Mutating a nanobody against a Paenibacillus methyltransferase domain-containing protein

The target was a methyltransferase domain-containing protein from Paenibacillus, possibly a single domain of it: MELNLAKQAHHFPEVQTFISEAYRVLKPGGRLQLIDNVVPEDAALGRFYNEVEKLRDPSHVRALPKSEWIQRLEHSGFRLEALICLAKPFEFASWCERAGLTQLERERVEAAFRQAPQASRDFFSIREEGGKLIGFTGEAAYLEAAKVRLDS

The starting nanobody, numbered sequentially along its chain, was: QVQLVESGGGLVQAGGSLRLACIASGRTFRDYNMAWFRQAPGKEREFVAAIEKDDGDTYYGESVKGRFTISRDNAKNTVYLQMNRLKPEDTAVYFCAANRDGGFGLLTPKVADFWGQGTQVTVSS

Computed backbone of the complex, before any changes:
């Protein structure tokens, strides 16, 4: 049996509980497949991403670095079997529209990007034209983790 | 059953561009996640880019980030890979792949349901 946890984990207030429940319901040899936006291991870059996502989407809790995903999966008993790092471009206008932002809320998000430290501007490839945010590139991770089979 | 046919491969000088196309047969193309993979001689198949069925989210491998663009035209049952600033390291057979699973995009070869025959891209220095 496979469980798919796509794009939703950064909204869970207790991600460890969700992972533990996934482990509990899987049969031995079962697999968890997930993809989510992740943050860099650098704490300042991670804080920047999480702050702007929270401005855009009040239901955002926290995107995790890859190392924390691995730690939490293995803490619940999973064996990590795959991790694939992915670039995920965002076009700013559509990214805001999907969150349903008012004009004022959009302007707050734009201001946060405009004030981004240079390291964040470089890492996230922040693109602006005439003071308007055009887009940026985040990171996603695809992970596969297994509930180890009992020895036969 | 879906059949996938790639086209647009060829020989190009470093720094050049190519556009690959993959035409899918079948009535429900819009229900498939689509992806491009590539395989160089003696290497394992490598993820290049993916585009999701519903919201059209795209994902790129780090080696092609910023140079390649995946897109789809559901009316023509076609997925494209625009390849810019090509490097000799991009030389490979490029494969189109599809899956229908509803959780997320097509990001590894083992979750692919259908494969094309591949098209050769050769980038000369």
């Amino acid at each position: 049996m496979e469980l798919n946890l796509a794009k939703q984990a950064h909204h869970f207030p207790e991600v460890q509980t969700f992972i533990s429940e996934a482990y509990r319901v899987l049969k031995p040899g079962g697999r968890l497949q997930l993809i989510d936006n992740v943050v860099p291991e650098d704490a300042a870059l991670g804080r920047f991403y999480n702050e702007v996502e929270k401005l855009r989407d009040p239901s955002h809790v926290r995107a995790l670095p890859k190392s924390e995903w691995i730690q939490r999966l293995e803490h619940s008993g999973f064996r990590l079997e795959a991790l694939i790092c992915l670039a995920k471009p965002f076009e700013f206008a559509s990214w805001c529209e999907r969150a349903g932002l008012t004009q004022l809320e959009r302007e707050r998000v734009e201001a946060a990007f405009r004030q981004a430290p240079q390291a964040s501007r470089d890492f996230f490839s922040i693109r602006e034209e005439g003071g308007k945010l055009i887009g940026f590139t985040g990171e996603a991770a695809y992970l596969e983790a297994a509930k180890v089979r009992l020895d036969s | 059953q879906v059949q996938l046919v790639e086209s647009g491969g060829g020989l190009v000088q470093a720094g050049g561009s190519l556009r690959l196309a993959c035409i899918a047969s079948g009535r429900t193309f819009r229900d498939y996640n689509m992806a491009w993979f590539r395989q160089a001689p003696g290497k394992e198949r490598e993820f290049v880019a993916a585009i999701e069925k519903d919201d059209g989210d795209t994902y790129y491998g780090e080696s092609v980030k910023g140079r390649f663009t995946i897109s789809r035209d559901n009316a023509k049952n076609t997925v494209y890979l625009q390849m810019n600033r090509l490097k000799p390291e991009d030389t490979a057979v490029y494969f189109c792949a599809a899956n229908r699973d509803g959780g997320f995009g097509l990001l590894t070869p083992k979750v692919a349901d259908f494969w094309g025959q591949g098209t050769q891209v050769t980038v000369s220095s």

All structures and binding outcomes here were predicted by computation, and none was measured.

1. The first mutation was D57Q, in CDR2. Asp57 formed salt bridges with the target's Lys7 and Lys88 and packed against the latter. Predicted affinity fell, and the starting design remained the baseline. Gln57 still leaned on Lys88 and hydrogen-bonded to the backbone of the target's Pro89, but the salt bridges were gone. That hydrogen bond was apparently poor compensation for losing a negative charge among lysines.

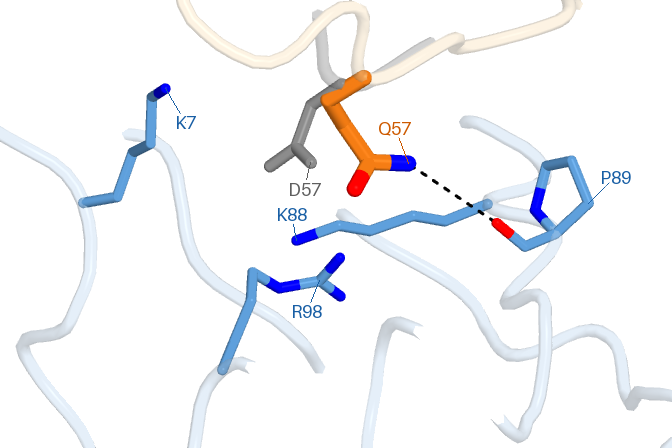
D57Q is shown with the old side chain in gray, the new one in orange, and target residues Lys7, Lys88, Pro89 and Arg98 in blue. These views use one predicted model apiece and draw its polar contacts as dashes; a bond that most other predictions lack is treated as absent in the text.

2. F104Q replaced a CDR3 phenylalanine that lay against Asn4, Ala6, Ile35 and Tyr142 on the target's strands. The prediction hardly moved, so the baseline stayed. Gln104 only grazed the target's Asn4, Gln33 and Tyr142. Since so much packing could go at no evident cost, the ring was probably contributing less than its contacts suggested.

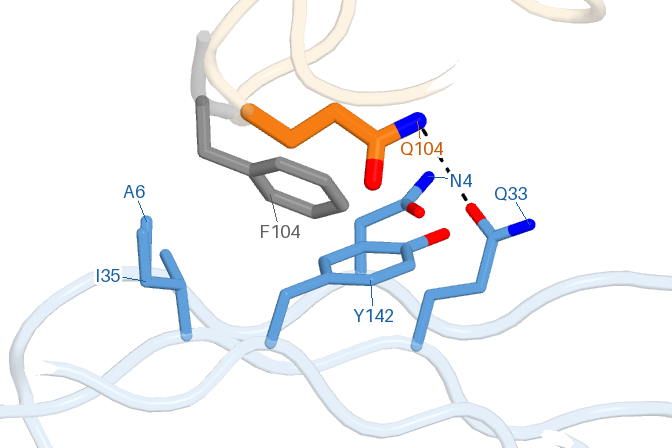
F104Q is drawn with target residues Asn4, Ala6, Gln33, Ile35 and Tyr142.

3. G103I put a branched side chain on a CDR3 glycine that had no consistent contact with the target. This mutant came out ahead in the prediction and became the baseline. Ile103 itself just brushed the target's Ile35, but elsewhere Asp57 gained a salt bridge to target Arg98, and Phe104 reached target Leu34. The benefit may have been indirect, with a less flexible loop settling the nanobody into a better position.

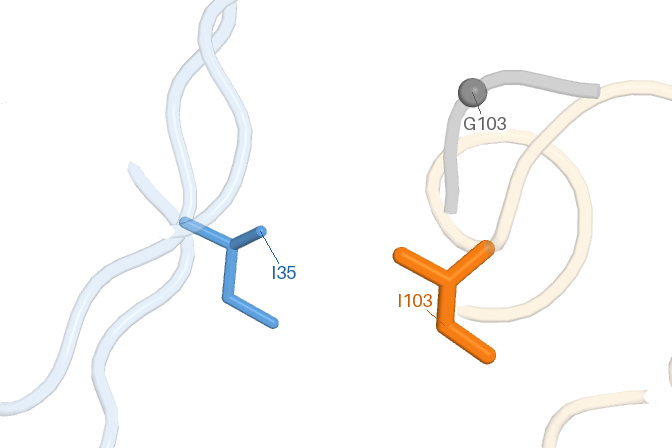
G103I is shown beside target Ile35, with the old binder superposed on the new pose.

4. L107V shortened a CDR3 leucine that rested on the target's Ile35 and Leu86. Predicted affinity rose, and the mutation was kept. Val107 gave up Ile35 and packed on target residues Ile84, Leu86 and Tyr142. The compact side chain probably fitted this hydrophobic stretch of sheet more comfortably while remaining nonpolar.

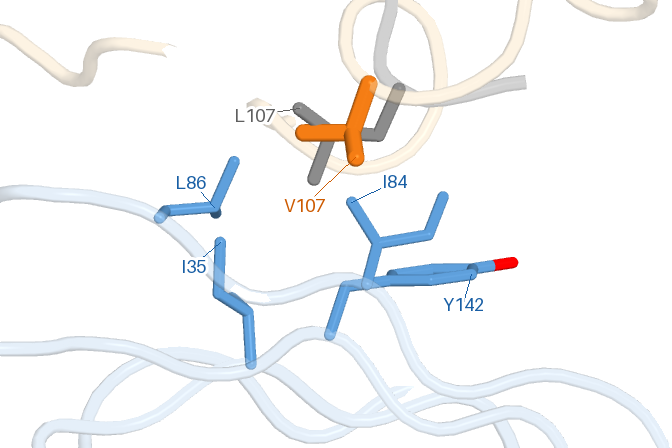
L107V is seen among target residues Ile35, Ile84, Leu86 and Tyr142.

5. D57R reversed the charge of Asp57, which by now paired with the target's Lys7, Lys88 and Arg98. The mutant underperformed in silico and was dropped. Arg57 sat close to those same basic residues, and the nanobody's Asp55 also lost its salt bridge to Lys7. Attraction had most likely turned into repulsion, unsettling the neighboring part of CDR2 as well.

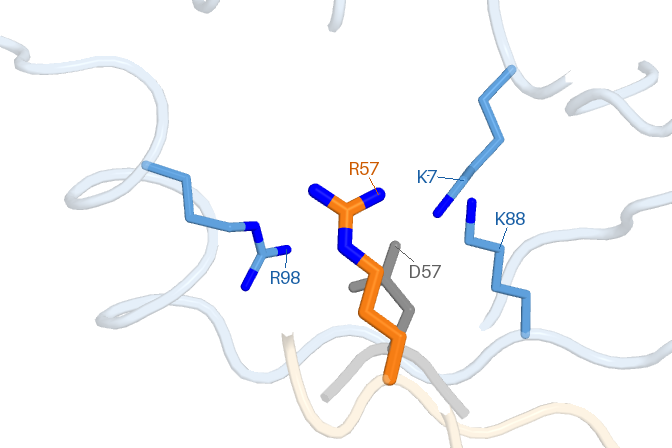
D57R appears with target residues Lys7, Lys88 and Arg98.

6. D57Y exchanged the same aspartate, with its salt bridges to target Lys7, Lys88 and Arg98, for an uncharged aromatic residue. It came out level with the baseline in the prediction and was not adopted. Tyr57 packed on the target's Lys88, Phe90 and Arg98 and hydrogen-bonded to its Arg56 and Arg98, while the nanobody's Asp55 gained a backbone-mediated hydrogen bond with Arg98. A negative charge was thus not indispensable here. The ring's reach and packing seem to have made up for the lost salt bridges, as glutamine had not.

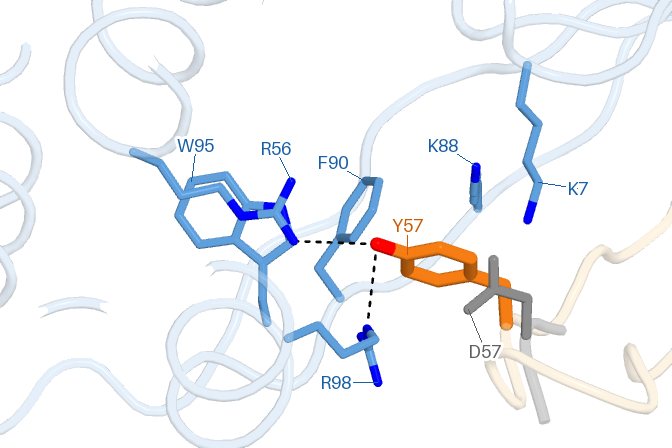
D57Y is drawn with target residues Lys7, Arg56, Lys88, Phe90, Trp95 and Arg98.

7. The next mutant combined F104Q and A112V, both in CDR3. Phe104 now spread across the target's Asn4, Leu5, Ala6, Gln33, Leu34, Ile35 and Tyr142, whereas Ala112 made no stable contact. The pair outperformed the baseline in silico, and both were carried forward. Gln104 packed on a smaller patch, Gln33, Ile35 and Tyr142, and Val112 stayed off the target too. The contacts did not explain the gain. F104Q alone had been neutral, but in an earlier background, so this comparison could not assign the credit to either mutation.

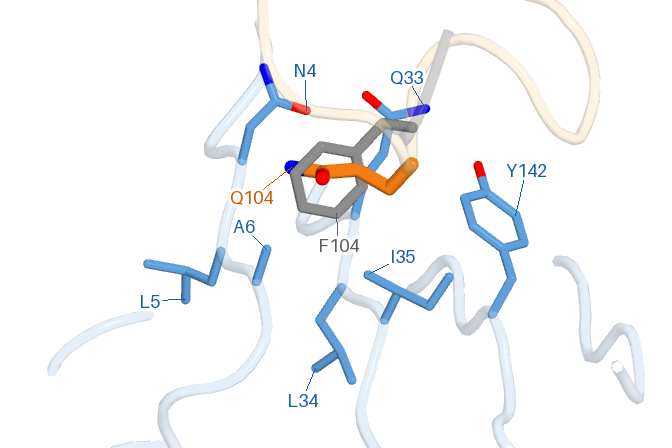
F104Q is shown against target residues Asn4, Leu5, Ala6, Gln33, Leu34, Ile35 and Tyr142.

8. E52V and Y59R were made together in CDR2. Glu52 lay against the target's Lys7 and formed a salt bridge with it, and Tyr59 packed on target Ile35, Leu86, Lys88 and Ala140. Predicted affinity fell sharply, and neither was kept. Val52 had no lasting contact, while Arg59 retained Ile35 and Leu86 but brought a positive charge near Lys7. In CDR3, Ile103 picked up target Asn4, and Gln104 lost target Gln33 and Tyr142. Removing an acid and adding a base beside one lysine plausibly hurt, as may the loss of the ring, but the two mutations' shares could not be separated.

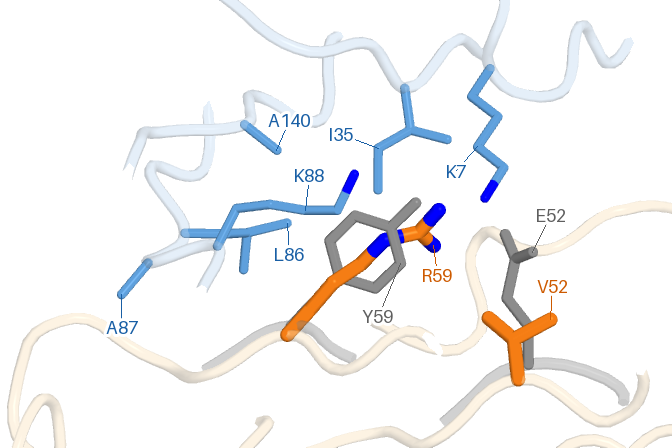
Y59R and E52V are drawn with target residues Lys7, Ile35, Leu86, Ala87, Lys88 and Ala140.

9. E52D shortened the acid paired with the target's Lys7, and Q104Y, in the same mutant, replaced the glutamine lying on target Gln33, Ile35 and Tyr142. Predicted affinity was essentially unchanged, and the baseline stood. Asp52 kept the salt bridge but no longer packed on Lys7, a contact that the nanobody's Asp57 took up. Tyr104 hydrogen-bonded to target Asn4 and packed on Asn4, Ala6, Ile35 and Tyr142. Both mutations may have been tolerated because they preserved polar interactions, although opposing effects could also have cancelled.

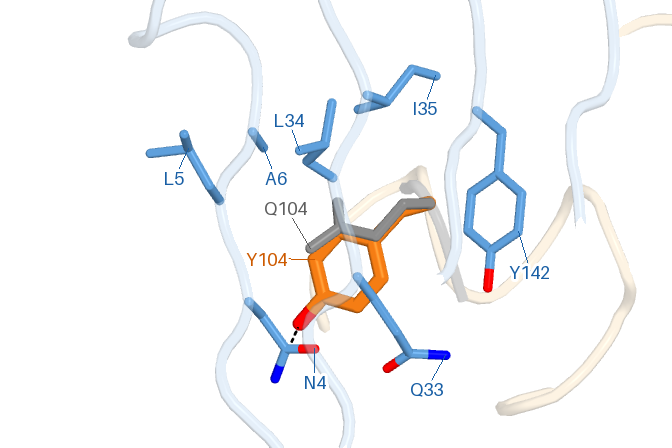
Q104Y appears with target residues Asn4, Leu5, Ala6, Gln33, Leu34, Ile35 and Tyr142.

10. T58P changed a CDR2 threonine that only skimmed the target's Ala87, Lys88 and Pro89. The mutant performed much like the baseline in silico and was set aside. Pro58 packed on Pro89, while the nanobody's Glu52 lost its packing against target Lys7. This looked like an even trade of minor contacts.

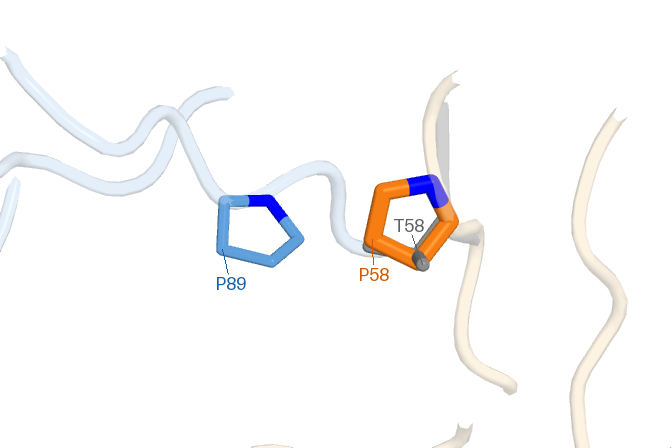
T58P is shown next to target Pro89.

11. D57R was tried again, now with Gln104 and Val112 present. Asp57 still bridged to the target's Lys7, Lys88 and Arg98. The mutant came out far behind in the prediction and was discarded. Arg57 pressed against Lys7 and lay near Lys88, with none of the salt bridges left. A loss in two backgrounds strengthened the inference that this basic patch repels a positive side chain.

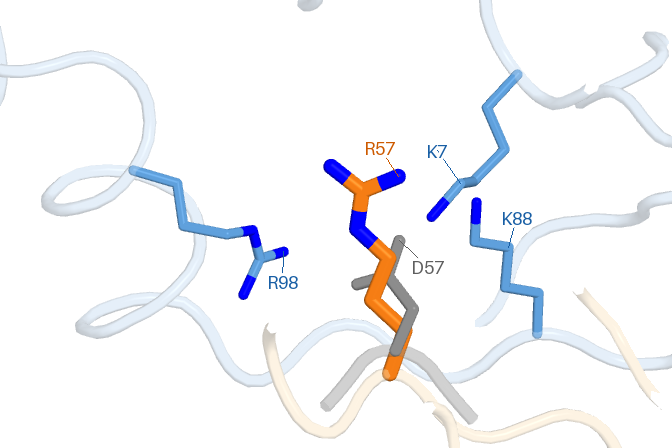
D57R is drawn among target residues Lys7, Lys88 and Arg98.

12. V107E introduced an acid in place of the CDR3 valine, which in this baseline packed on the target's Ile84 and Tyr142. There was a steep fall in predicted affinity, so valine stayed. Glu107 touched target Leu86 and Tyr142 but found no salt bridge, and the nanobody's Gln104 lost its contact with target Gln33. Taking a carboxylate out of water and setting it against hydrophobic residues without a partner is costly, which probably accounted for the result.

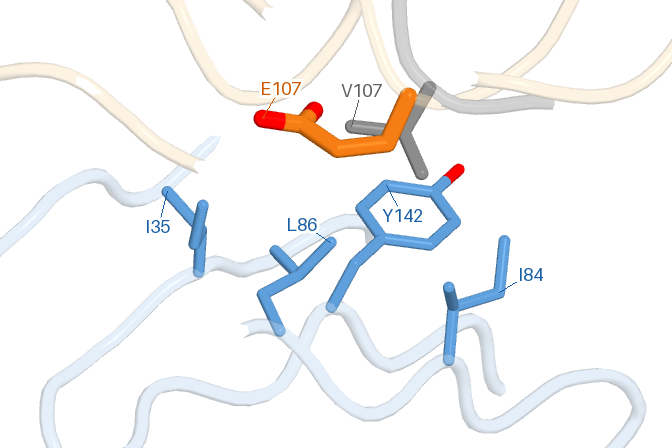
V107E is seen with target residues Ile35, Ile84, Leu86 and Tyr142.

13. V111Y enlarged a CDR3 valine that had no regular contact with the target. The mutant outperformed in silico and took over as the baseline. Tyr111 packed on the target's Gln33 and Glu144 and hydrogen-bonded to Glu144, while the nanobody's Lys110 lost its salt bridge to that glutamate. The longer side chain seems to have reached surface that valine could not, gaining more than the salt bridge had provided.

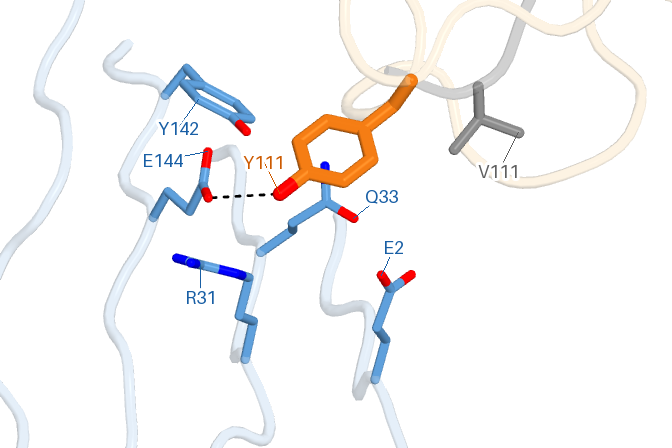
V111Y is shown with target residues Glu2, Arg31, Gln33, Tyr142 and Glu144.

14. Y111F removed the hydroxyl through which Tyr111, lying on the target's Gln33 and Glu144, hydrogen-bonded to the latter. The prediction showed no real difference, and tyrosine was retained. Phe111 packed on the same residues without the hydrogen bond. This suggested that the ring supplied most of the benefit at position 111.

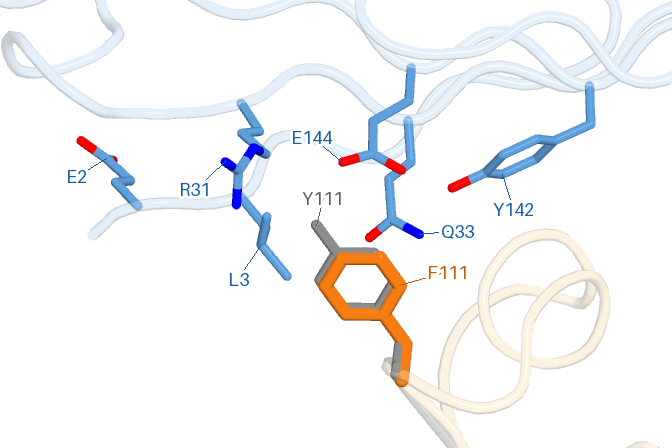
Y111F appears beside target residues Glu2, Leu3, Arg31, Gln33, Tyr142 and Glu144.

15. T58D was paired with Y59R in CDR2. Thr58 lightly touched the target's Ala87, Lys88 and Pro89, and Tyr59 sat against its Ile35, Leu86, Lys88 and Ala140. The mutant underperformed badly in silico and was not kept. It could not be placed on the target reliably, so there were no new contacts to interpret. Both mutants containing Y59R had now suffered large predicted losses, which cast suspicion on replacing this tyrosine with arginine, though the mutation was never tested alone.

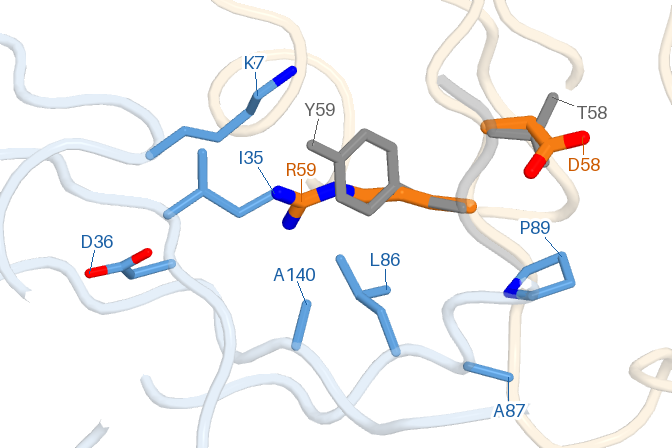
Y59R and T58D are superposed on the earlier design's pose, near target residues Lys7, Ile35, Asp36, Leu86, Ala87, Pro89 and Ala140.

16. Q104F restored the original CDR3 phenylalanine. At this stage Gln104 hydrogen-bonded to the target's Asn4 and packed on Asn4, Gln33, Ile35 and Tyr142. The reversion came out behind in the prediction, so glutamine stayed. Phe104 covered more of the target, adding Leu5, Ala6 and Leu34, but the hydrogen bond disappeared, and the nanobody's Tyr111 stopped packing on target Glu144. Glutamine may have suited this partly polar surface and left Tyr111 better placed. Its advantage appeared to depend on the surrounding loop, since the two residues had been equivalent in the starting design.

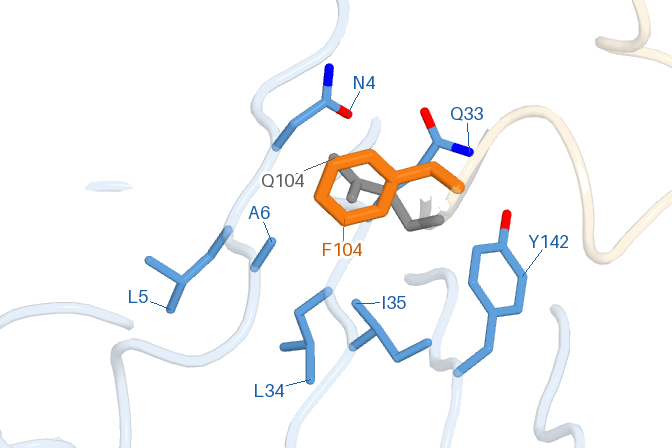
Q104F is drawn against target residues Asn4, Leu5, Ala6, Gln33, Leu34, Ile35 and Tyr142.

17. G105Q added a side chain to a CDR3 glycine in marginal contact with the target's Gln33. Predicted affinity held steady, and the baseline was unchanged. Gln105 made a hydrogen bond to Gln33. An exposed hydrogen bond often just replaces one to water, which may be why it brought no clear gain.

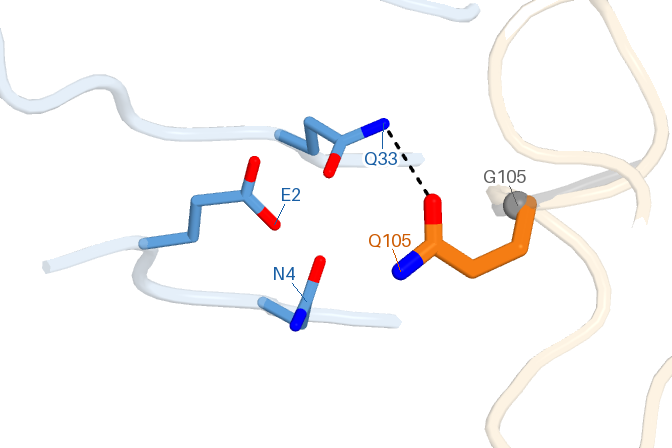
G105Q is shown with target residues Glu2, Asn4 and Gln33.

18. D55E lengthened a CDR2 aspartate that formed a salt bridge with the target's Lys7. The mutant roughly tied with the baseline in the prediction and was not taken forward. Glu55 preserved the salt bridge and also packed on target Arg98. With the charge retained, side-chain length seemed to matter little.

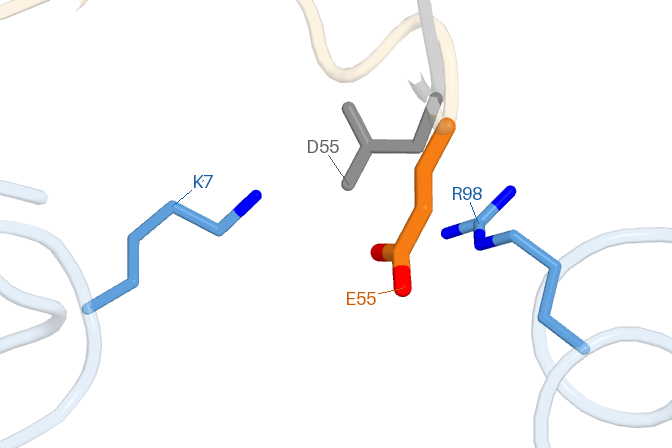
D55E appears with target residues Lys7 and Arg98.

The best design overall was mutant 13, carrying G103I, F104Q, L107V, V111Y and A112V, all in CDR3. It came out far ahead of the starting nanobody in the prediction, and its interface was modelled with confidence.

Its sequence was: QVQLVESGGGLVQAGGSLRLACIASGRTFRDYNMAWFRQAPGKEREFVAAIEKDDGDTYYGESVKGRFTISRDNAKNTVYLQMNRLKPEDTAVYFCAANRDGIQGLVTPKYVDFWGQGTQVTVSS

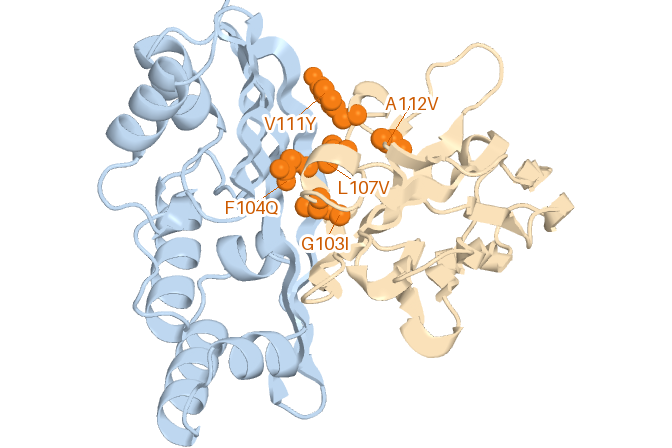
The final complex is shown with the target in pale blue, the nanobody in pale orange, and the side chains that differ from the start as orange spheres.

The predictions favored a binder that met the target's basic patch, Lys7, Lys88 and Arg98, with acids at CDR2 positions 52, 55 and 57. Acid length seemed flexible at 52 and 55, and tyrosine could stand in at 57. Next to these, the nanobody's Tyr59 covered target Ile35, Leu86, Lys88 and Ala140. Framework residues Phe47, Tyr60 and Lys65 met the target from Leu86 to Pro89, including a backbone hydrogen bond between Tyr60 and Ala87, though none was mutated to test its importance.

In CDR3, the predictions preferred isoleucine to glycine at 103, a compact hydrophobic residue at 107 against target Ile84, Leu86 and Tyr142, and an aromatic ring at 111 over target Gln33 and Glu144. In the final loop they favored glutamine over phenylalanine at 104, by target Asn4, while the contribution of Val112 remained unresolved. They argued against arginine or glutamine at 57, an unpaired acid at 107 and, less certainly, arginine at 59. Extra contacts alone did not reliably raise predicted affinity.